Antibody mutations at the surface of a sirohydrochlorin chelatase

The target is sirohydrochlorin chelatase from Saccharicrinis aurantiacus: MQNTTLIILGHGSKSKNAIEDFNYIVKLVADKNEFKNVAGAHMEIAEPSLQDVVKDLYEKGERDFVIFPYFLYNGMHIRFDIPGILDKLKAEYEGISFDFTAPIGQDPIMADLIVNKVSTHIAAK

The starting Fv, with heavy (HC) and light (LC) chains each numbered sequentially: VH: QVQLQQSGPELEKPGASVKISCKASGYNSTLLGANWVKQSHGKSLEWIGLIDTWFGEPSYNQKFRGKATLTVDKSSSTAYMDLLSLTSEDSAVYFCARMTESKGGLDYWGSGTPVTVSS VL: DIELTQSPAIMSASPGEKVTMTCSASSSVSYVHWYQQKSGTSPKRWIYDTSKLASGVPGRFSGSGSGNSYSLTISSVEAEDDATYYCQQFQDEISTFGSGTKVEIK

Here is the predicted structure of the unmutated complex.
């Protein structure tokens, strides 16, 4: 994965706390040093947008991107809207390539995370 | 420009099955959300279902459950529709059409695949 | 499923006339899309997201509406507008088409 440019894609929010929480996750993933580049982007509302991040990285020479949707469910945005945005970017930027992963909420690790969060909460009472 | 190329006309007997295809072509084009639409001669458009090309998850008009099966080959940007247990009522032109947004508009349409079921 | 009822089924118009056709939904929808189909051809996207004109569609066409009631208007019909127009909606992963309005230009 050292040749992979990863974009972690959030929905977007007006909440500063939500944006900070998202950026923290992006930083934690980047600190794993498993990828060439890791960037956070937003589908709407918050900056930077997916389009802004792709433009910036493309201008720096990146051509091949993996998009990870930071969404709980494989809903309408994941199935239709995000692929549609990527299709438009493919038409706009010569030589660009996208891969698009499944969202968070269908991974067995999520069950472990839930158990850990609940256990920690109960223990802290 | 995205073009949707459909497989050619089919002539089948009652009780047979047929598989028709729809392929996106053009520079950097993808099929995205493939929709299938039936039009019998001189009749209106009837939506059969759709399938997304990233995850291969179909949605069906309940009328066509058990009649139509939708699949996709992501690597070739090709969608397929199998029509099962054909009857004369299945004789129609079958269109594929591309959906790029959850709002549901169909931006490009194939030329249609005629299916004729002889008695 | 949400039913779309188009009215009228058939209409005639002379060049220069204003025509309006309707698409009524059995329950509220967020968007309606319109397609033009000429005999023997594939449908073409004509109006999308209720009111946006597809590329190459003449400015005499407009779309409007919300909720249960949508319309397509041609401000001044031309001979080339002779076609069948279908409305379509997509909600909860299910799409439906109206039965069509056939416009005949005299």
């Amino acid at each position: 994965m050292q040749n992979t440019t990863l974009i972690i894609l959030g929905h977007g929010s007006k909440s500063k706390n939500a944006i900070e929480d998202f950026n923290y996750i992006v930083k934690l993933v980047a600190d794993k040093n498993e990828f060439k580049n890791v960037a956070g982007a937003h589908m709407e509302i918050a900056e930077p947008s997916l389009q802004d991040v792709v433009k910036d990285l493309y201008e720096k020479g990146e051509r091949d991107f993996v998009i990870f949707p930071y969404f709980l469910y494989n809903g309408m945005h994941i199935r239709f809207d995000i692929p549609g945005i990527l299709d438009k970017l493919k038409a706009e930027y010569e030589g660009i390539s996208f891969d698009f992963t499944a969202p968070i909420g269908q991974d067995p690790i999520m069950a472990d995370l839930i158990v850990n969060k609940v256990s920690t909460h109960i223990a802290a009472k | 420009q995205v073009q949707l190329q459909q497989s050619g006309p089919e002539l089948e007997k009652p009780g047979a099955s047929v598989k028709i295809s729809c392929k996106a072509s053009g520079y950097n084009s993808t099929l995205l959300g493939a929709n299938w639409v039936k039009q019998s001669h001189g009749k209106s458009l009837e939506w059969i279902g759709l399938i997304d090309t990233w995850f291969g998850e179909p949605s069906y008009n309940q009328k066509f459950r058990g009649k139509a099966t939708l699949t996709v080959d992501k690597s070739s940007s090709t969608a397929y529709m199998d029509l099962l247990s054909l009857t004369s009522e299945d004789s129609a032109v079958y269109f594929c059409a591309r959906m790029t947004e959850s709002k549901g508009g169909l931006d490009y349409w194939g030329s249609g695949t005629p299916v004729t079921v002889s008695s | 499923d949400i039913e779309l009822t188009q009215s009228p089924a058939i209409m005639s118009a002379s060049p220069g006339e204003k025509v309006t056709m309707t698409c009524s939904a059995s329950s509220s929808v967020s968007y309606v899309h319109w397609y033009q189909q000429k005999s023997g051809t594939s449908p073409k996207r004509w109006i999308y997201d209720t009111s946006k004109l597809a590329s190459g569609v003449p400015g005499r066409f407009s779309g409007s509406g919300s909720g249960n009631s949508y319309s397509l208007t041609i401000s001044s019909v031309e001979a080339e507008d002779d076609a069948t127009y279908y409305c379509q909606q997509f909600q909860d992963e299910i799409s439906t088409f109206g039965s069509g309005t056939k416009v005949e230009i005299k």

All structures and effects described here come from computation rather than experiment.

Q: Assume HC L50→N + HC F55→R were introduced. In CDR-H2, L50 rests on target F80, and F55 on target N74, I78, F100 and A102. Is binding predicted to drop?

A: Yes, it is predicted to drop, and no reliable pose emerges. Polar side chains probably suit these largely hydrophobic contacts poorly. The starting design remains the template.

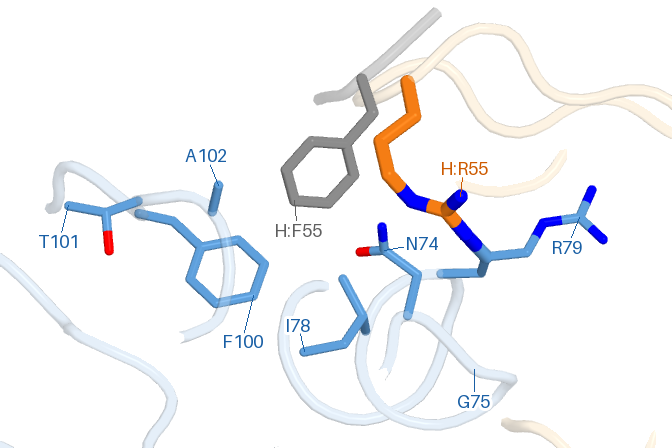
HC F55→R near target N74, I78 and F100, with the old side chain gray, the new one orange and target residues blue. Throughout, dashed lines are the polar contacts of just the one model drawn; some don't hold up in repeat predictions, and the text doesn't count them.

Q: Choose one label for HC L32→Y + HC M99→F: beneficial, detrimental or neutral. L32 in CDR-H1 lies against target P83 and D87, and M99 in CDR-H3 against target F80.

A: Detrimental, by prediction. The antibody's placement is again uncertain, perhaps because rigid rings crowd the target helix.

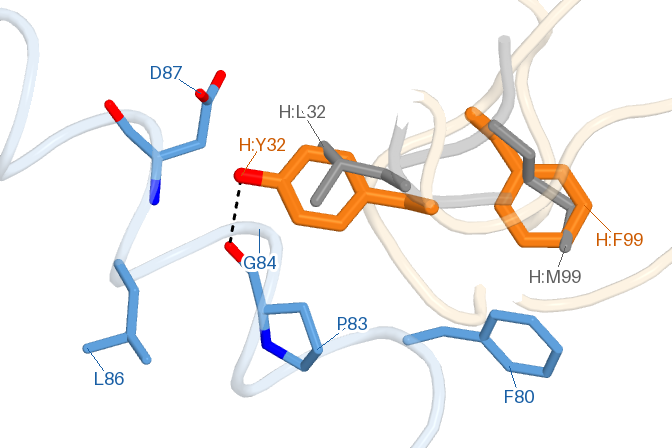
HC L32→Y + HC M99→F beside target F80, P83 and D87.

Q: What is the expected affinity change for HC T100→P + HC E101→S? In CDR-H3, T100 grazes target F80, D81 and G84, while E101 forms a salt bridge with target K88.

A: An increase is expected, and this variant becomes the template. The salt bridge goes, and both new residues touch the target only lightly. Proline may steady the loop, or serine may relieve repulsion near target D81.

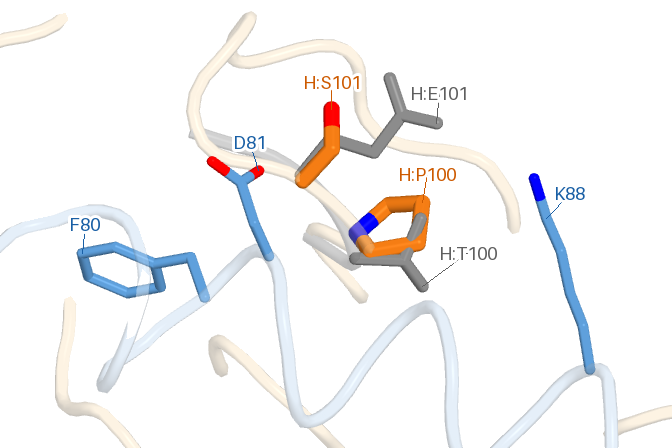
HC T100→P + HC E101→S with target F80, D81 and K88.

Q: True or false: HC S29→R + HC G33→M would cost the binder some predicted binding. In CDR-H1, S29 has no lasting contact and G33 just brushes target F80.

A: True, binding is predicted to weaken. HC R29 pairs with target D87 and HC M33 meets target R79 and F80, but HC D52 stops packing against those two. Methionine may be displacing a useful neighbor.

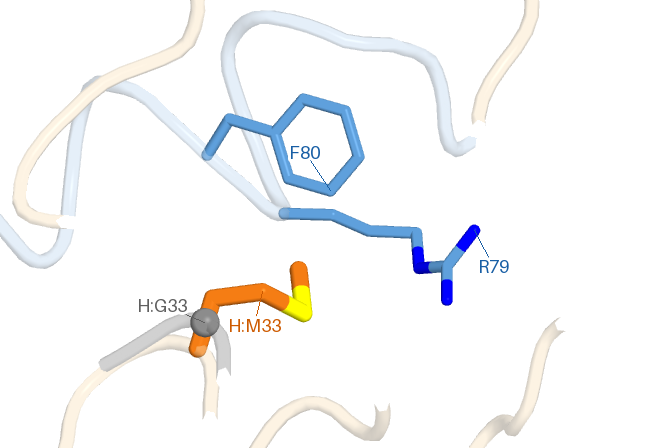
HC G33→M next to target R79 and F80.

Q: Assume HC T30→R + HC D52→E were introduced. T30 hydrogen-bonds to target D87, while D52 lies against target R79 and F80, forming a salt bridge with R79. Is binding predicted to drop?

A: Yes, a drop is predicted. HC E52 keeps those contacts, but HC R30 gives up the hydrogen bond and brings positive charge near target K90, a plausible source of repulsion.

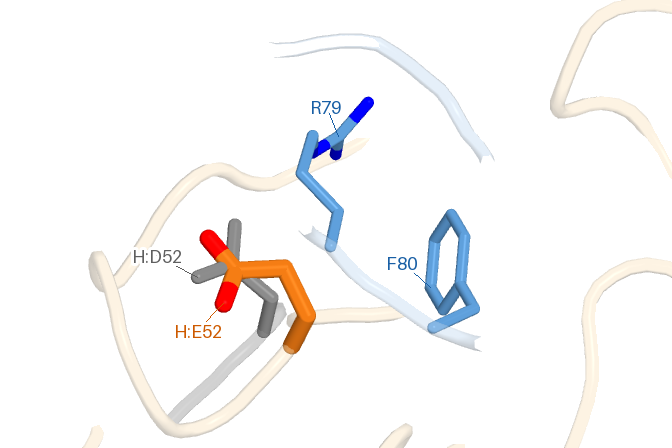
HC D52→E with target R79 and F80.

Q: Which label fits HC W54→F + HC S102→Y: beneficial, detrimental or neutral? W54 leans on target D99 and F100. S102 touches target M76 and hydrogen-bonds to target D81 through both backbone and side chain.

A: Detrimental, as modelled. HC F54 loses target D99, and HC Y102 holds target D81 through its backbone alone. Either loss could matter.

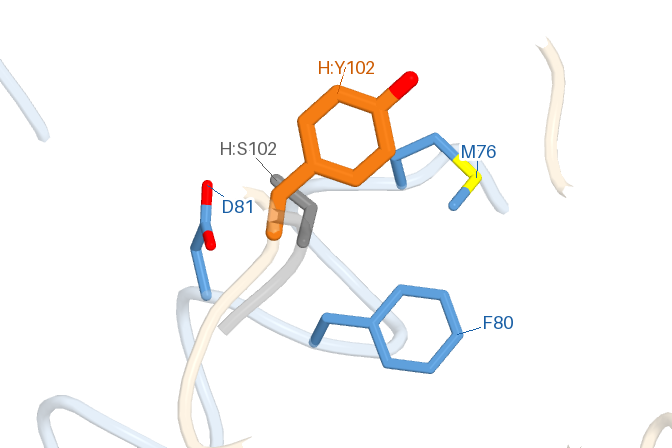
HC S102→Y near target M76, F80 and D81.

Q: What affinity change is expected for HC Y27→R + HC F55→I? Y27 makes no consistent contact, and F55 covers target N74, I78, F100 and A102.

A: A predicted increase, making this the new template. HC R27 skims target E94, and HC I55 settles on target N74 and R79. HC W54 gains contact with target I78 and R79 and hydrogen-bonds to N74, which HC E57 no longer does. The smaller isoleucine may make room for the tryptophan.

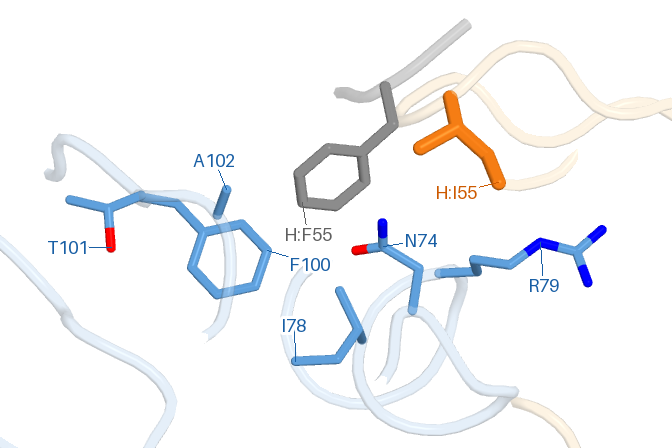
HC F55→I among target N74, I78, R79 and F100.

Q: True or false: HC T30→I + HC S102→G would cost some predicted binding. Their hydroxyls currently bond to target D87 and D81, respectively.

A: True, and the predicted loss is large. HC I30 touches target K90 instead, HC G102 keeps only the backbone bond, and HC W54 loses its bond to target N74. Stripping away these hydrogen bonds probably accounts for the decline.

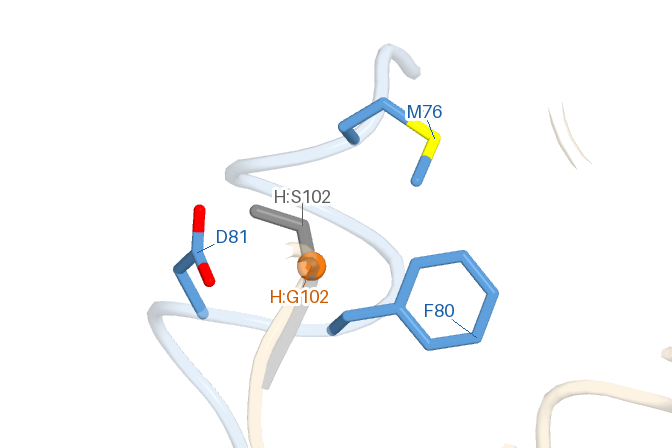
HC S102→G beside target M76, F80 and D81.

Q: Assume HC R27→Y + HC P100→L were introduced. R27 barely reaches target E94, and P100 lightly touches target F80 and G84. Is binding predicted to drop?

A: Yes, it is predicted to fall sharply. HC Y27 has no stable contact, and HC L100 adds only a faint one with target K88. Such small differences explain little, though proline's hold on loop shape may matter.

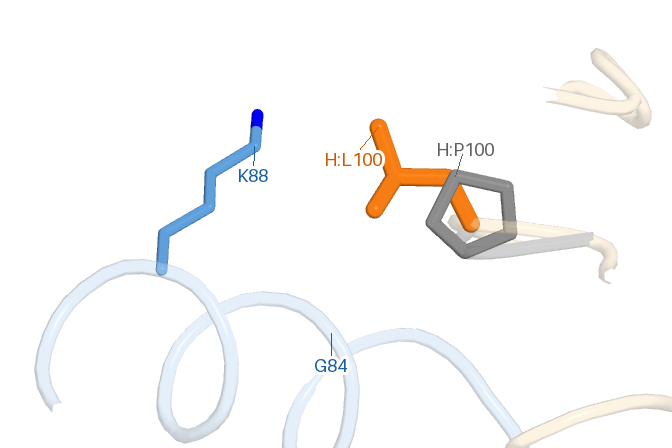
HC P100→L near target G84 and K88.

Q: Choose one label for HC R27→E + HC I55→L: beneficial, detrimental or neutral. R27 is just within reach of target E94, and I55 sits on target N74 and R79.

A: Neutral, by prediction, so the template stays. HC L55 keeps both contacts, while HC E27 makes none that last. Either aliphatic side chain seems acceptable at 55, and charge at 27 seems unimportant here.

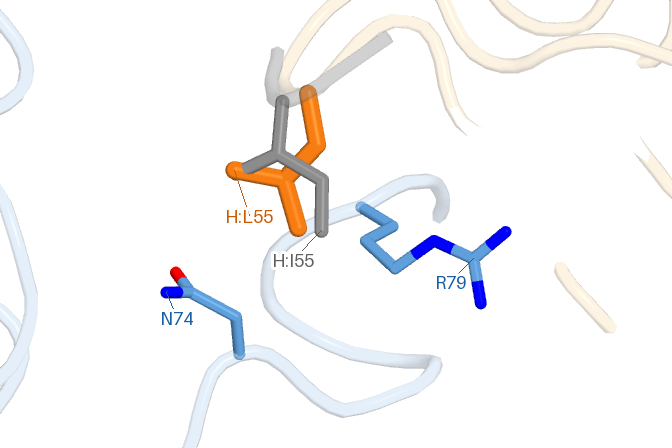
HC I55→L with target N74 and R79.

Q: What is the expected affinity change for HC N28→Y + HC M99→W? N28 grazes target D87 and K90, and M99 presses on target F80.

A: A large decrease is expected, with no dependable pose. Both variants with a ring at HC 99 end this way, suggesting limited room beside target F80, although each carries a second mutation.

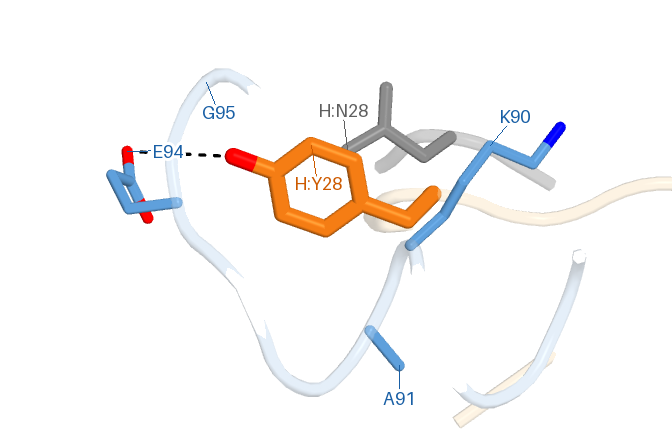
HC N28→Y near target K90, A91 and E94.

Q: True or false: HC L50→W + HC I55→W would cost some predicted binding. L50 contacts target F80, and I55 contacts target N74 and R79.

A: True, much predicted binding is lost. HC W50 spreads over target M76, R79 and F80, while HC W55 reaches target F100 and A102 and bonds to the backbone of I78. However, the pose shifts, pulling HC L32 off target P83 and G84, and HC D52 off F80. The added bulk probably forces this move.

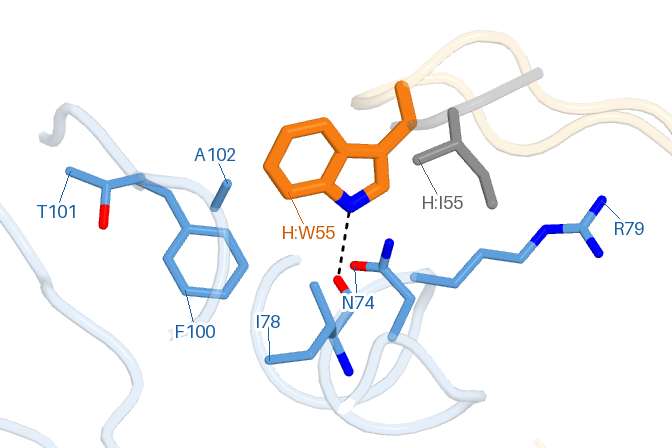
HC I55→W among target I78, R79, F100 and A102.

Q: Assume HC E57→P + LC F90→H were introduced. E57 holds target R79 by packing, a salt bridge and a backbone hydrogen bond. F90 in CDR-L3 rests on target M76. Is binding predicted to drop?

A: Yes, it is predicted to drop. LC H90 still touches target M76, but HC P57 retains only the backbone bond. HC D52 also stops packing on target R79, and HC W54 loses its bond to target N74. A looser grip on the arginine is a likely cause.

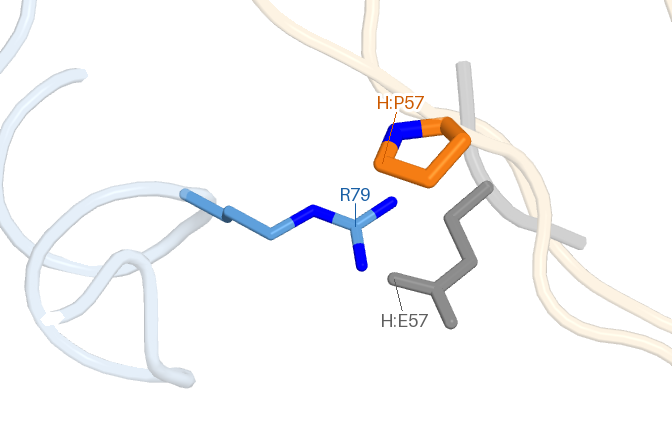
HC E57→P beside target R79.

Q: Is HC N28→G + HC L32→I beneficial, detrimental or neutral? N28 brushes target D87 and K90, and L32 lies along target P83, G84 and D87.

A: Beneficial, as computed, and it becomes the template. HC G28 barely meets target K90, while HC I32 trades target G84 for F80. HC R27 now rests on target A91, and HC S101 hydrogen-bonds to target D81. Isoleucine's branching may fit the helix better, or glycine may let the loop adjust.

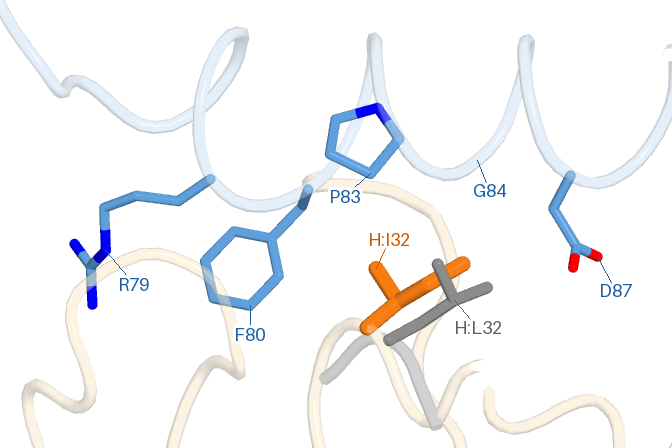
HC L32→I with target F80, P83, G84 and D87.

Q: What affinity change is expected for HC L50→I + HC S102→N? L50 touches target F80, while S102 touches target M76 and bonds twice to D81.

A: A large predicted decrease. All these contacts survive, and HC N102 even adds packing on target D81, so the contacts leave the result unexplained.

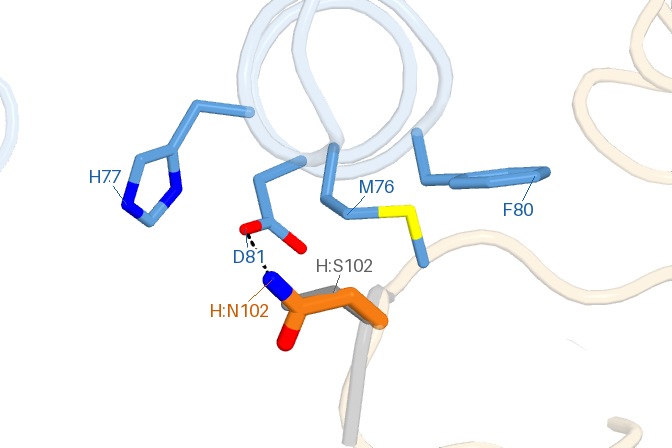
HC S102→N near target M76, F80 and D81.

Q: True or false: HC G28→S + HC I55→W would cost some predicted binding. G28 skims target K90, and I55 lies on target N74 and R79.

A: True, predicted binding declines. HC S28 bonds to target D87, and HC W55 bonds to target N74 while reaching I78, F100 and A102. Yet HC W54 loses its N74 bond and I78 contact, and HC R27 leaves target A91. The adjacent tryptophans appear to compete for one patch.

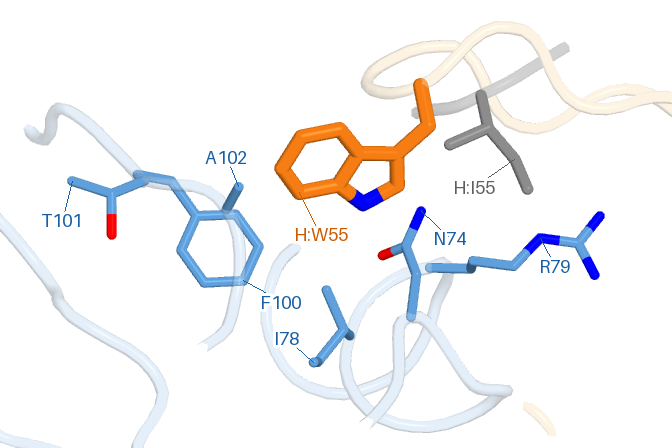
HC I55→W with target N74, I78, R79 and F100.

Q: Assume HC I32→L + HC P100→V were introduced. I32 contacts target F80, P83 and D87, and P100 grazes target F80, D81 and G84. Is binding predicted to drop?

A: Yes, a steep drop is predicted. HC L32 loses target F80, HC V100 no longer touches target D81, and HC S101 loses its bond to D81. Proline may help position that serine, but neither mutation is tested alone.

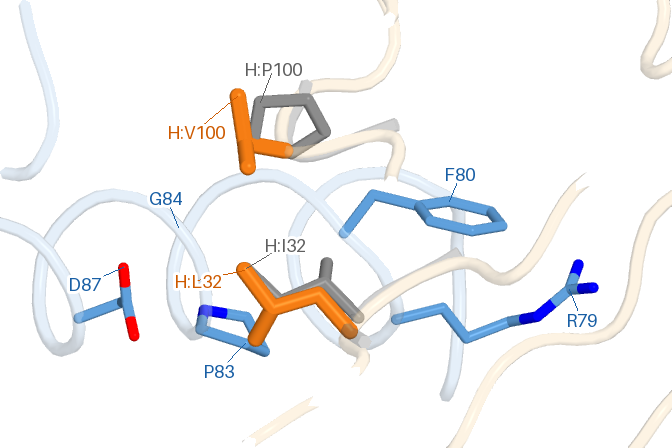
HC I32→L + HC P100→V beside target F80, P83 and D87.

The best design is the last template, carrying HC Y27→R + N28→G + L32→I + F55→I + T100→P + E101→S. It has a confidently modelled interface and is predicted to bind far better than the starting design: VH: QVQLQQSGPELEKPGASVKISCKASGRGSTLIGANWVKQSHGKSLEWIGLIDTWIGEPSYNQKFRGKATLTVDKSSSTAYMDLLSLTSEDSAVYFCARMPSSKGGLDYWGSGTPVTVSS VL: DIELTQSPAIMSASPGEKVTMTCSASSSVSYVHWYQQKSGTSPKRWIYDTSKLASGVPGRFSGSGSGNSYSLTISSVEAEDDATYYCQQFQDEISTFGSGTKVEIK

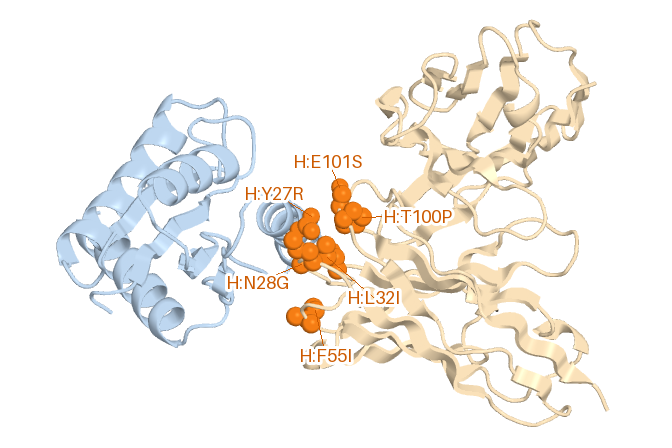
The whole final complex, with the target pale blue, the binder pale orange and side chains that differ from the start as orange spheres.

The predictions favor aliphatic side chains around target F80, from HC I32, L50 and M99, with LC F90 on target M76. Target R79 is held by acidic HC D52, HC E57 and LC E93, and target D87 by HC R98. Target D81 suits small hydroxyls at HC 101 and 102, with proline just before them. The patch around target N74, I78 and F100 favors HC W54 with isoleucine or leucine beside it.

Since mutations come in pairs, individual effects remain inferences. The predictions argue against rings at HC 32, 50 and 99, arginine or tryptophan at HC 55, positive charge at HC 30, and replacing HC P100 or S102. They also disfavor new contacts that dislodge a neighbor's existing ones.